# Designing a minibinder for a Methanosphaera metal-binding protein

The target was a metal-binding protein from Methanosphaera, and the sequence used may be a single domain of it. Its binding site combined hydrophobic and aromatic helix surfaces with loops carrying polar, charged and aliphatic residues. The binder was a 63-residue miniprotein that faced this site with four strands and a helix.

Target sequence: MSNIEYEVKRQRKTLTTKEFYDRFSNFEVVQGYCRGCSRYNTNYSCSPLDIDIQNYIESYDYIDIVITQLFFNKEDYQAIYSPDELNDILNNTFFIEKKKTVDILLDEEKKYVKSECITGPCNYCRSDCKKEYDECIHPEIRRYSLASLGIDSAKILKDLFNIDLILIEGKLPKYLNNVSSILYSK

Starting binder: MKKVIYVTYDGMVQLIVLDGDDSDDYTVRTYDVDPLTGSPTYIYARKIPRDRVEEALRFLRSR

Folding the sequences together gives this model.
């Protein structure tokens, strides 16, 4: 059992969707990441998508990008963990804080004439929905991830927030980042 | 021999487990929270060809 303490920092920036897409779209390269994911081509929220991605994003006027960072203590990020231990830690740290950010953004959707959060892949049907259906049957619920839209989240972290991505095996990194966003028109 | 690679990108966690030294595939596990219900983290496990997994890792390492 681990009781990992952490500190949270949240930051938020607004861009026009045209500037956002021009700066951070890198579909062919980001697709390479998606092809290695267990959810690739299994559901209608993950790559490959059946939509005109540029038109989808640019049909909204603005995007707010919300970064949630978790910082861990040295003794905790220096330790080596099994996959089950890492999952337990993430359930009590990263996913708690991601949920808080997602809840805020979903509530904000109610404030705009046109809006949609980009909060991560859908799991509403709890299965590989492409095996069950020829199209998404809950389009009002489905949300996309930035990666499925071909967006380079590491570039967002670096260019807008001066945050370097940490990739490390078997350890908790010094910090973890969630990148979430909301597309909207007023 | 099994090898575990911990990955977190774009708010989703992936653990890559090599399925033995003589396998042509890796097992990729994905953990996430349901964005709408807030339900607990779930695991999605699937065998993915090694070359596709290695492409994804090259992307992440180049960041």
């Amino acid at each position: 059992m681990s009781n990992i303490e952490y500190e949270v920092k949240r930051q938020r920036k607004t861009l026009t969707t045209k500037e956002f897409y021009d700066r951070f779209s890198n579909f062919e390269v980001v697709q390479g990441y998606c092809r290695g994911c267990s959810r690739y081509n299994t559901n209608y929220s993950c790559s490959p998508l059946d939509i005109d991605i540029q038109n989808y994003i640019e049909s909204y006027d603005y995007i707010d990008i919300v970064i949630t960072q978790l910082f861990f203590n040295k003794e905790d990020y220096q330790a080596i963990y099994s996959p089950d231990e890492l999952n337990d830690i993430l359930n009590n740290t990263f996913f708690i804080e991601k949920k808080k950010t997602v809840d805020i953004l979903l509530d904000e959707e109610k404030k705009y004439v046109k809006s949609e959060c980009i909060t991560g892949p859908c799991n509403y049907c709890r299965s590989d929905c492409k095996k069950e259906y020829d199209e998404c049957i809950h389009p009002e619920i489905r949300r996309y991830s930035l990666a499925s839209l071909g967006i380079d989240s590491a570039k967002i972290l670096k260019d807008l927030f001066n945050i370097d991505l940490i990739l490390i095996e078997g350890k908790l990194p010094k910090y973890l980042n969630n990148v979430s966003s909301i597309l909207y028109s007023k | 021999m099994k090898k575990v690679i911990y990955v977190t990108y774009d708010g989703m966690v992936q653990l890559i487990v090599l399925d033995g030294d003589d396998s042509d595939d890796y097992t990729v596990r994905t953990y996430d929270v349901d964005p709408l219900t807030g339900s607990p983290t779930y695991i999605y496990a699937r065998k993915i060809p090694r070359d596709r997994v290695e492409e994804a890792l090259r992307f992440l390492r180049s960041r």

All structures and outcomes here were predicted by computation, and none was measured. Each design was built from, and compared with, the best one so far, called the template.

## 1. V7T + D10N + M12R

V7T + D10N + M12R made the binder far less likely to bind, by the model. No reliable pose emerged, so the new contacts were unknown. In the template, binder Val7 lay against target Leu167, while binder Asp10 hydrogen-bonded to target Ser153 and the backbone of Leu146 and Ala147. Removing an acid and adding an arginine in the same turn may have disturbed this arrangement, but no single cause could be identified.

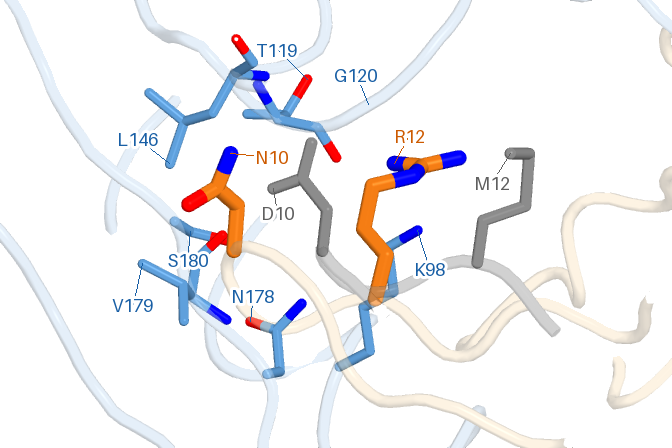
D10N and M12R laid onto the earlier design's pose near target Lys98, Thr119, Gly120 and Leu146, with old side chains gray, new ones orange and target residues blue. In every panel, a dashed line is a polar contact in that particular model; the discussion ignores those that don't recur across predictions.

## 2. M12R + Q14N

With M12R + Q14N, computed binding fell sharply, again without a dependable pose. Binder Met12 had only grazed target Tyr33, Cys37 and Pro121, and binder Gln14 had hydrogen-bonded to that tyrosine. Arginine recurred from design 1, which raised suspicion, but it had not been tested alone. The starting binder remained the template.

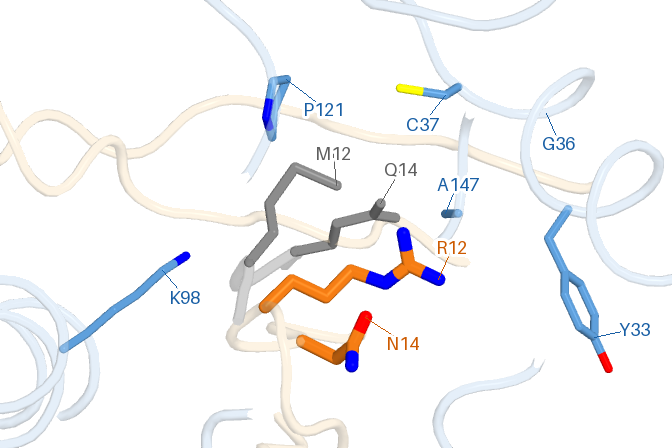
M12R and Q14N near target Tyr33, Cys37 and Pro121.

## 3. Y6F + I16Y + Y44A

Y6F + I16Y + Y44A strengthened the modelled interaction and became the template. On the binder's first strand, Phe6 kept the tyrosine's contacts with target Leu86, Leu90 and Ile168 and added a backbone hydrogen bond to Ile168. A ring without a hydroxyl plausibly suited that nonpolar patch. Binder Tyr16 only brushed the target. Ala44 gave up the old tyrosine's hydrogen bonds to target Ser38 and Asp128, while binder Arg46 gained a salt bridge to Asp128.

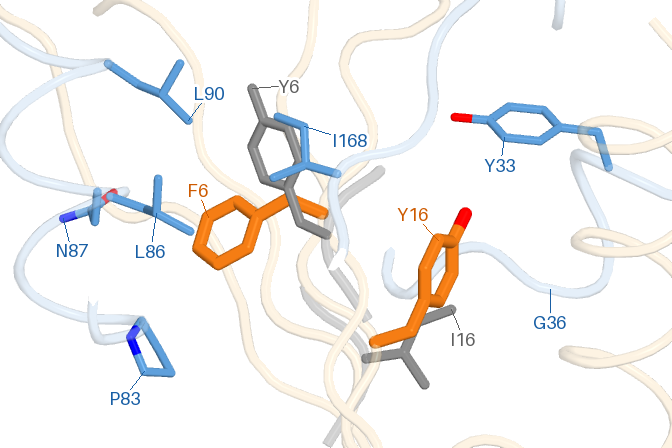
Y6F and I16Y with target Tyr33, Leu86, Leu90 and Ile168.

## 4. T8P + L15Q + R52I

T8P + L15Q + R52I was predicted to bind more tightly, and all three substitutions were carried forward. Binder Pro8 met target Phe94 and Ile168, whereas threonine had touched Leu176. Gln15 loosened the binder's contact with target Pro83. In the binder helix, Ile52 still rested on target Arg35 but lost the hydrogen bond to its backbone. Better nonpolar packing at position 8, or removal of a positive charge beside Arg35, could have explained the gain.

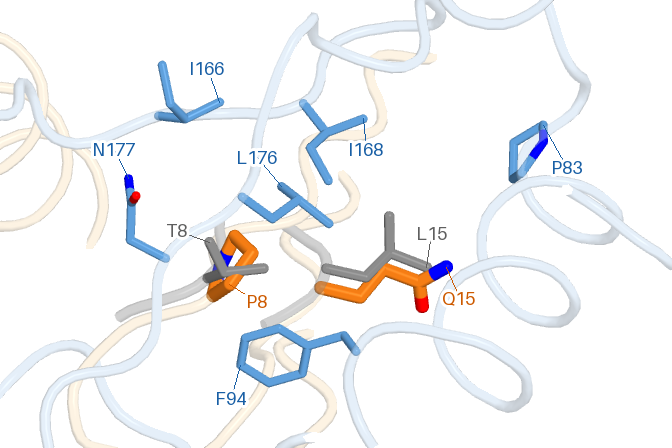
T8P and L15Q with target Pro83, Phe94, Ile168 and Leu176.

## 5. G11V + I43M + R61H

The modelled interaction became much weaker with G11V + I43M + R61H. Binder Val11 kept the backbone hydrogen bond to target Lys98 and touched Thr119 and Gly120, but neighboring binder Asp10 lost its packing against target Ala147. A branched side chain may have strained a turn suited to glycine. Binder Met43 also lost target Asn123, and binder His61 lacked the arginine's salt bridge to target Glu169.

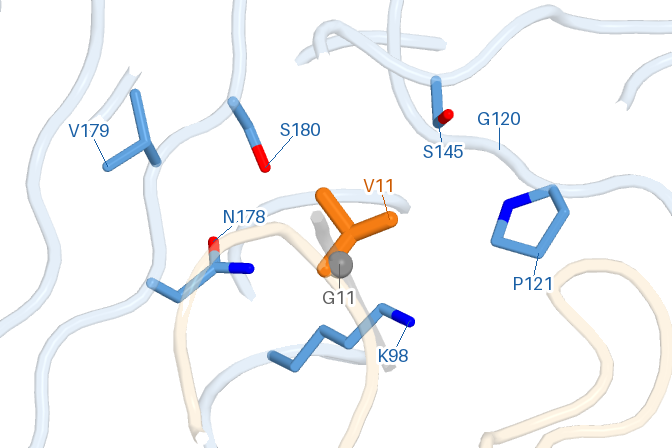
G11V beside target Lys98, Gly120, Pro121 and Ser145.

## 6. Q14N + V33L

Computed binding went up with Q14N + V33L, which became the template. On the binder's third strand, Leu33 kept valine's contacts with target Phe95 and Lys99, reached Lys98, and made a backbone hydrogen bond to Asn123. The longer side chain probably fitted better against the ring and the lysines' aliphatic stems. Binder Asn14 retained the hydrogen bond to target Tyr33 but lost Cys37 and Ser38. Asparagine, also present in design 2, was therefore tolerable here.

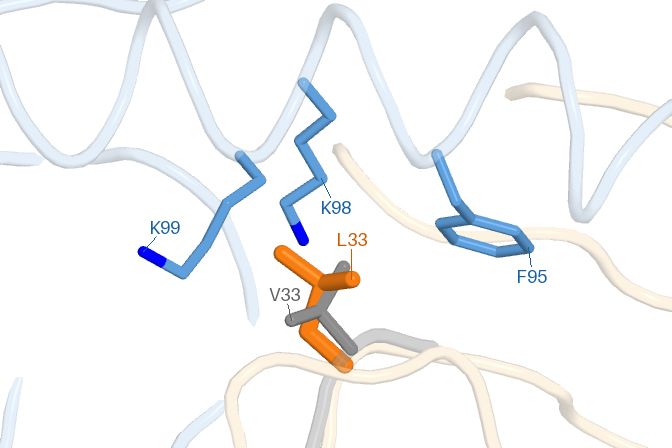
V33L against target Phe95, Lys98 and Lys99.

## 7. V13I + D32N + I48E

V13I + D32N + I48E was computed to be unfavorable. Binder Ile13 touched the same target residues as valine: Leu90, Phe94 and Phe95. Binder Asn32 reduced the salt bridge with target Lys98 to a neutral hydrogen bond, and bonded to the Pro121 backbone in place of Asn123. Binder Glu48 barely reached target Gly36 and Cys37, where isoleucine had sat snugly. Losing the charge pair or that packing could have accounted for the decline.

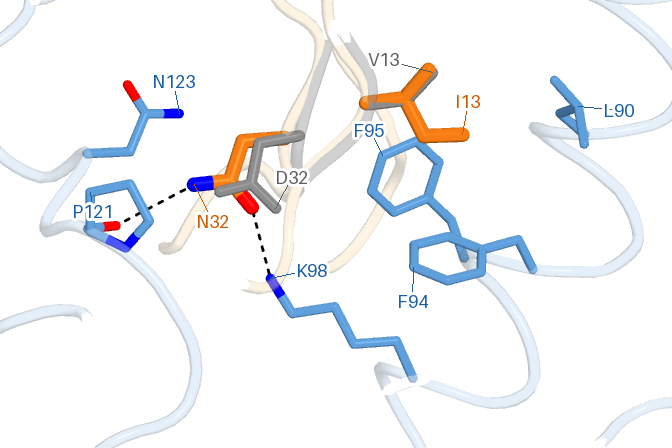
D32N and V13I with target Leu90, Phe94, Phe95, Lys98 and Asn123.

## 8. F6D + Y9E + Y31F

F6D + Y9E + Y31F was predicted to bind more weakly. Binder Asp6 held on to target Ile168 but lost Pro83, Leu86, Asn87 and Leu90, leaving a carboxylate by a largely hydrophobic surface. Binder Glu9 hydrogen-bonded to target Ser153 while giving up Ala154 and Leu165, and binder Phe31 lost target Asn87. Exchanging two rings for acids was the likeliest cost.

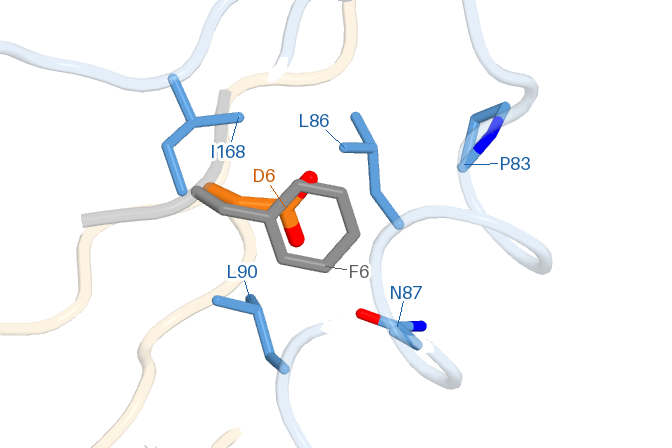
F6D facing target Pro83, Leu86, Asn87, Leu90 and Ile168.

## 9. I5K + D32E + R46Q

By the model, I5K + D32E + R46Q was much less likely to bind, despite new salt bridges. Binder Lys5 paired with target Glu169 but lost Leu167. The longer binder Glu32 paired with target Arg39 and left Lys98 and Asn123, suggesting that reach mattered as well as charge. Binder Gln46 hydrogen-bonded to the backbone of target Ser38 instead of Tyr40.

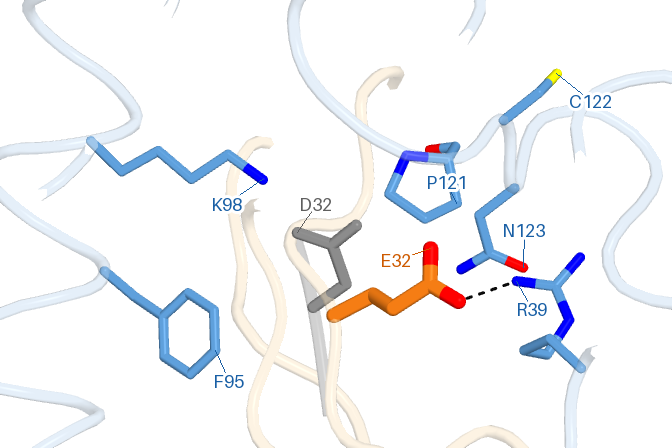
D32E among target Arg39, Lys98, Pro121 and Asn123.

## 10. P8T + L33V + I43K

P8T + L33V + I43K caused a large drop in computed binding. Two of these substitutions restored starting residues: binder Thr8 lost target Ile168, and binder Val33 lost target Lys99 and the backbone bond to Asn123. Binder Lys43 also lost Asn123 and placed a positive charge near target Arg39. Repulsion may have compounded the thinner packing.

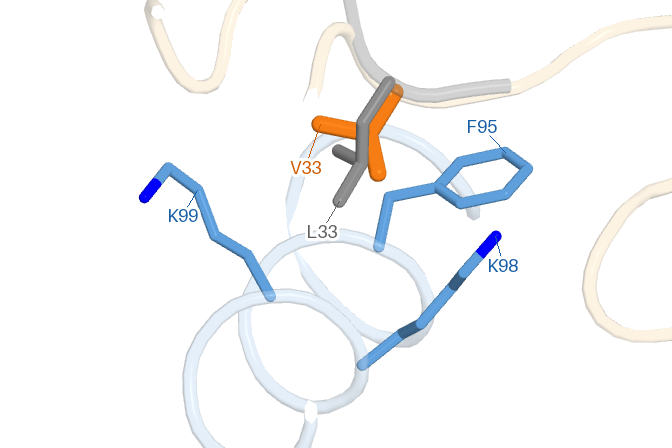
L33V beside target Phe95, Lys98 and Lys99.

## 11. V13L + D32N + A56E

V13L + D32N + A56E greatly weakened the modelled interaction. Binder Leu13 lost target Phe94, and binder Asn32 again gave up the Lys98 salt bridge. In the binder helix, Glu56 put a charge against target Tyr33, and Glu55 lost its salt bridge to target Arg35. Since design 7 shared D32N and fell less, the leucine or the new glutamate probably added to the damage.

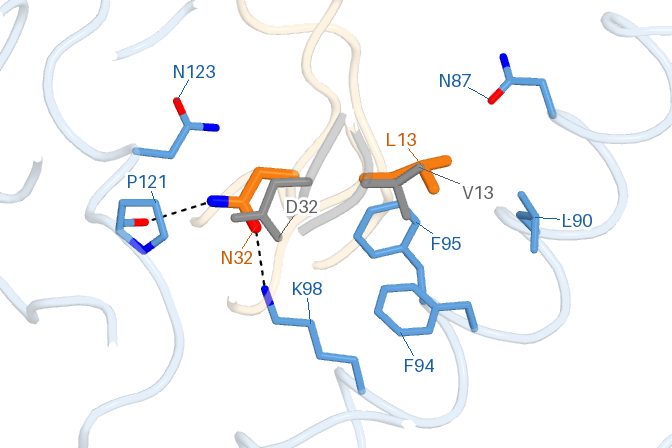
D32N and V13L with target Leu90, Phe94, Phe95, Lys98 and Pro121.

## 12. P8T + Y16I + I52R

P8T + Y16I + I52R, all returns to starting residues, was computed to be strongly unfavorable. Binder Thr8 lay against target Leu90 and Leu176 rather than Phe94 and Ile168, and binder Phe6 lost its packing and backbone bond with Ile168. Binder Ile16 made no lasting contact, and Arg52 again stood beside target Arg35. Together with design 10, this suggested that proline helped seat the first strand.

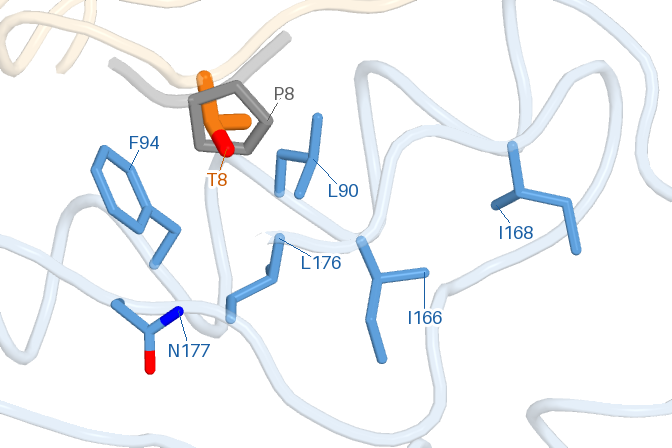
P8T near target Leu90, Phe94, Ile168 and Leu176.

## 13. P8F + D10Y

Predicted binding was far weaker with P8F + D10Y. Binder Phe8 turned toward target Leu90 and Leu176, and binder Phe6 again parted from target Ile168. Binder Tyr10 hydrogen-bonded to the target Ile151 backbone but lost the aspartate's bonds to Ser145, Leu146 and Ala147. A compact carboxylate can accept several hydrogen bonds at once, a role the large ring apparently could not fill.

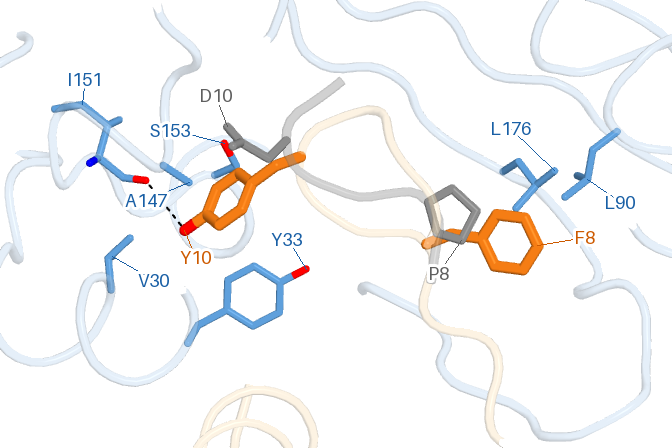
D10Y and P8F with target Tyr33, Leu90, Ala147, Ile151 and Leu176.

## 14. V7I + Y9F + Q15L

Computed binding went down steeply with V7I + Y9F + Q15L. Binder Ile7 still touched target Leu167, Phe9 exchanged target Leu165 for Ser153, and Leu15 regained target Pro83. These modest changes hardly explained so large a loss. However, binder Phe6 lost target Pro83, Asn87 and the backbone bond to Ile168, hinting that the first strand had shifted.

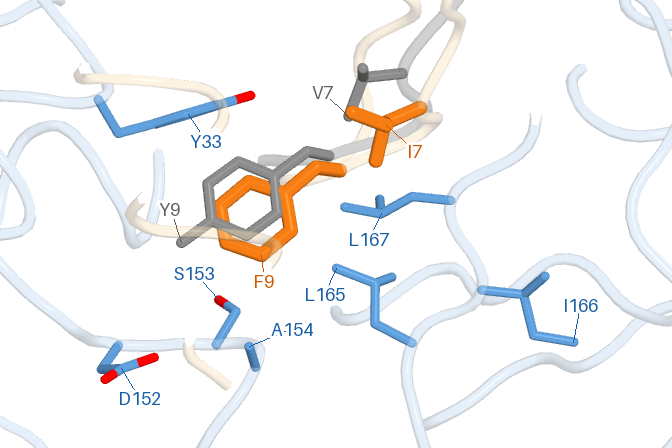
Y9F and V7I with target Tyr33, Ser153, Ala154, Leu165 and Leu167.

## 15. I43Y + R46L + V53L

I43Y + R46L + V53L left the binder far less likely to bind, by the model, and yielded no trustworthy pose. In the template, binder Ile43 had rested on target Arg39 and Asn123, Arg46 had hydrogen-bonded to the target Tyr40 backbone, and Val53 had grazed target Gly36. Added bulk along this target loop may have interfered, though no contacts were available to confirm it.

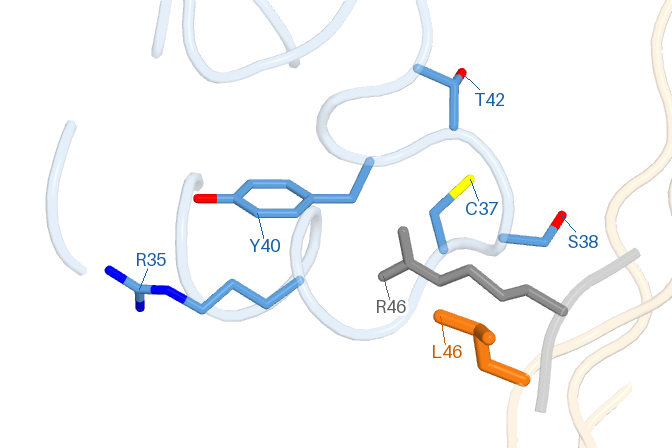
R46L near target Cys37, Ser38 and Tyr40.

## 16. R46S + F59V

R46S + F59V left computed binding essentially unchanged, and the template was kept. Binder Ser46 lost the bond to target Tyr40 and scarcely touched Ser38. Binder Val59 retained target Val29 but lost Tyr33 and Asp152. Neither large side chain appeared essential, so losing the arginine was unlikely by itself to explain designs 9 and 15.

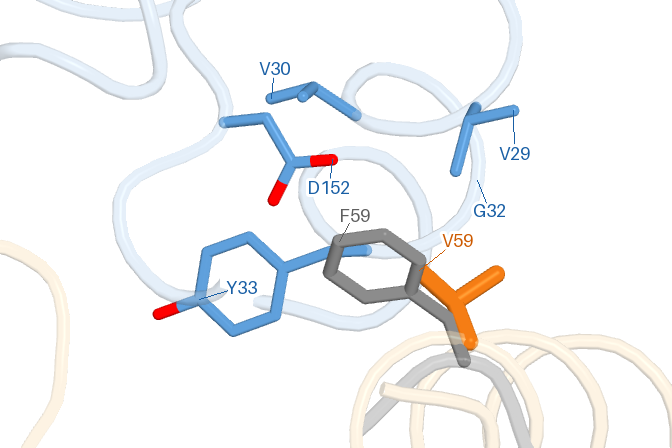
F59V beside target Val29, Tyr33 and Asp152.

## 17. F6A + M12R + A44F

The modelled interaction got weaker with F6A + M12R + A44F. Binder Ala6 kept the backbone bond to target Ile168 but lost all the ring's packing, a probable cost. Binder Phe44 leaned on target Arg39, while Ile43 lost Arg39 and Asn123. Binder Arg12 hydrogen-bonded to target Tyr33 and touched Cys37 and Pro121, so arginine here did not always prevent a pose, despite designs 1 and 2.

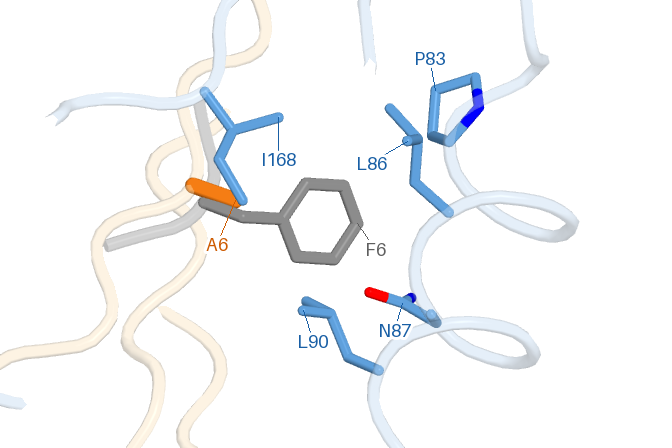
F6A facing target Leu86, Asn87, Leu90 and Ile168.

## 18. Y31L + D32W + R46K

Y31L + D32W + R46K was predicted to bind much more weakly. Binder Leu31 kept target Phe95 but lost Asn87. Binder Trp32 lay against target Arg39 and Asn123, forfeiting the Lys98 salt bridge, and binder Lys46 lost the bond to target Tyr40. Given the tolerance seen at position 46, the third-strand substitutions were the likelier cause.

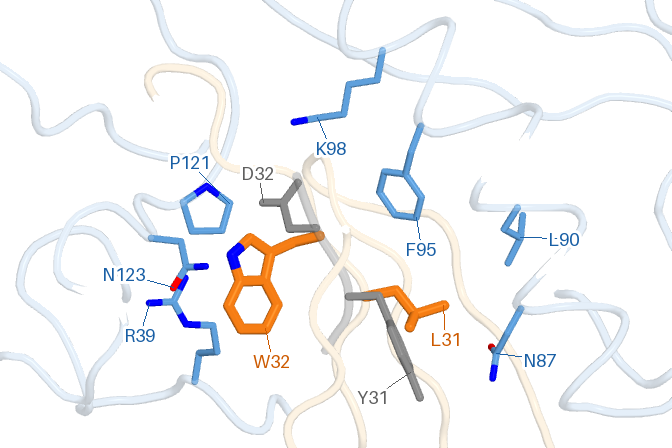
D32W and Y31L with target Arg39, Asn87, Phe95, Lys98 and Asn123.

## The best design

Design 6 was the best overall, with a confidently modelled interface and far stronger predicted binding than the starting binder. It carried Y6F + T8P + Q14N + L15Q + I16Y + V33L + Y44A + R52I.

Its sequence: MKKVIFVPYDGMVNQYVLDGDDSDDYTVRTYDLDPLTGSPTYIAARKIPRDIVEEALRFLRSR

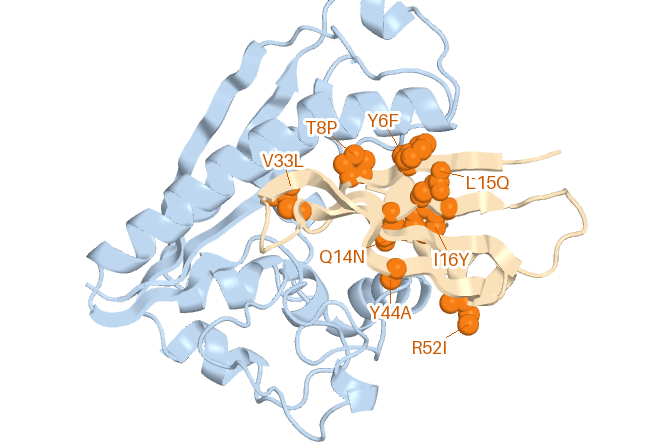
The whole final complex, with the target pale blue, the binder pale orange and side chains that differ from the start as orange spheres.

## What the target wants from a binder

Because substitutions were always made in groups, each preference is an inference. The predictions favored a first strand seated against target Ile168, with binder Phe6 covering Leu86 and Leu90 and binder Pro8 meeting Phe94. Nearby, they favored binder Val13 and Leu33 against target Phe95, and binder Tyr9 against target Tyr33, Ala154 and Leu165.

At the polar sites, the predictions favored short acids: binder Asp10 bonding to target Ser145, Leu146 and Ala147, and binder Asp32 pairing with target Lys98. Every design that replaced either one fared worse. The model also preferred glycine at binder position 11 and isoleucine at 43, while positions 46 and 59 accepted smaller residues.

The predictions argued against acids on the nonpolar contacts at binder positions 6, 9, 48 and 56, and against added bulk at 8, 10 and 11. They also disfavored positive charge at binder positions 43 and 52, beside target Arg39 and Arg35.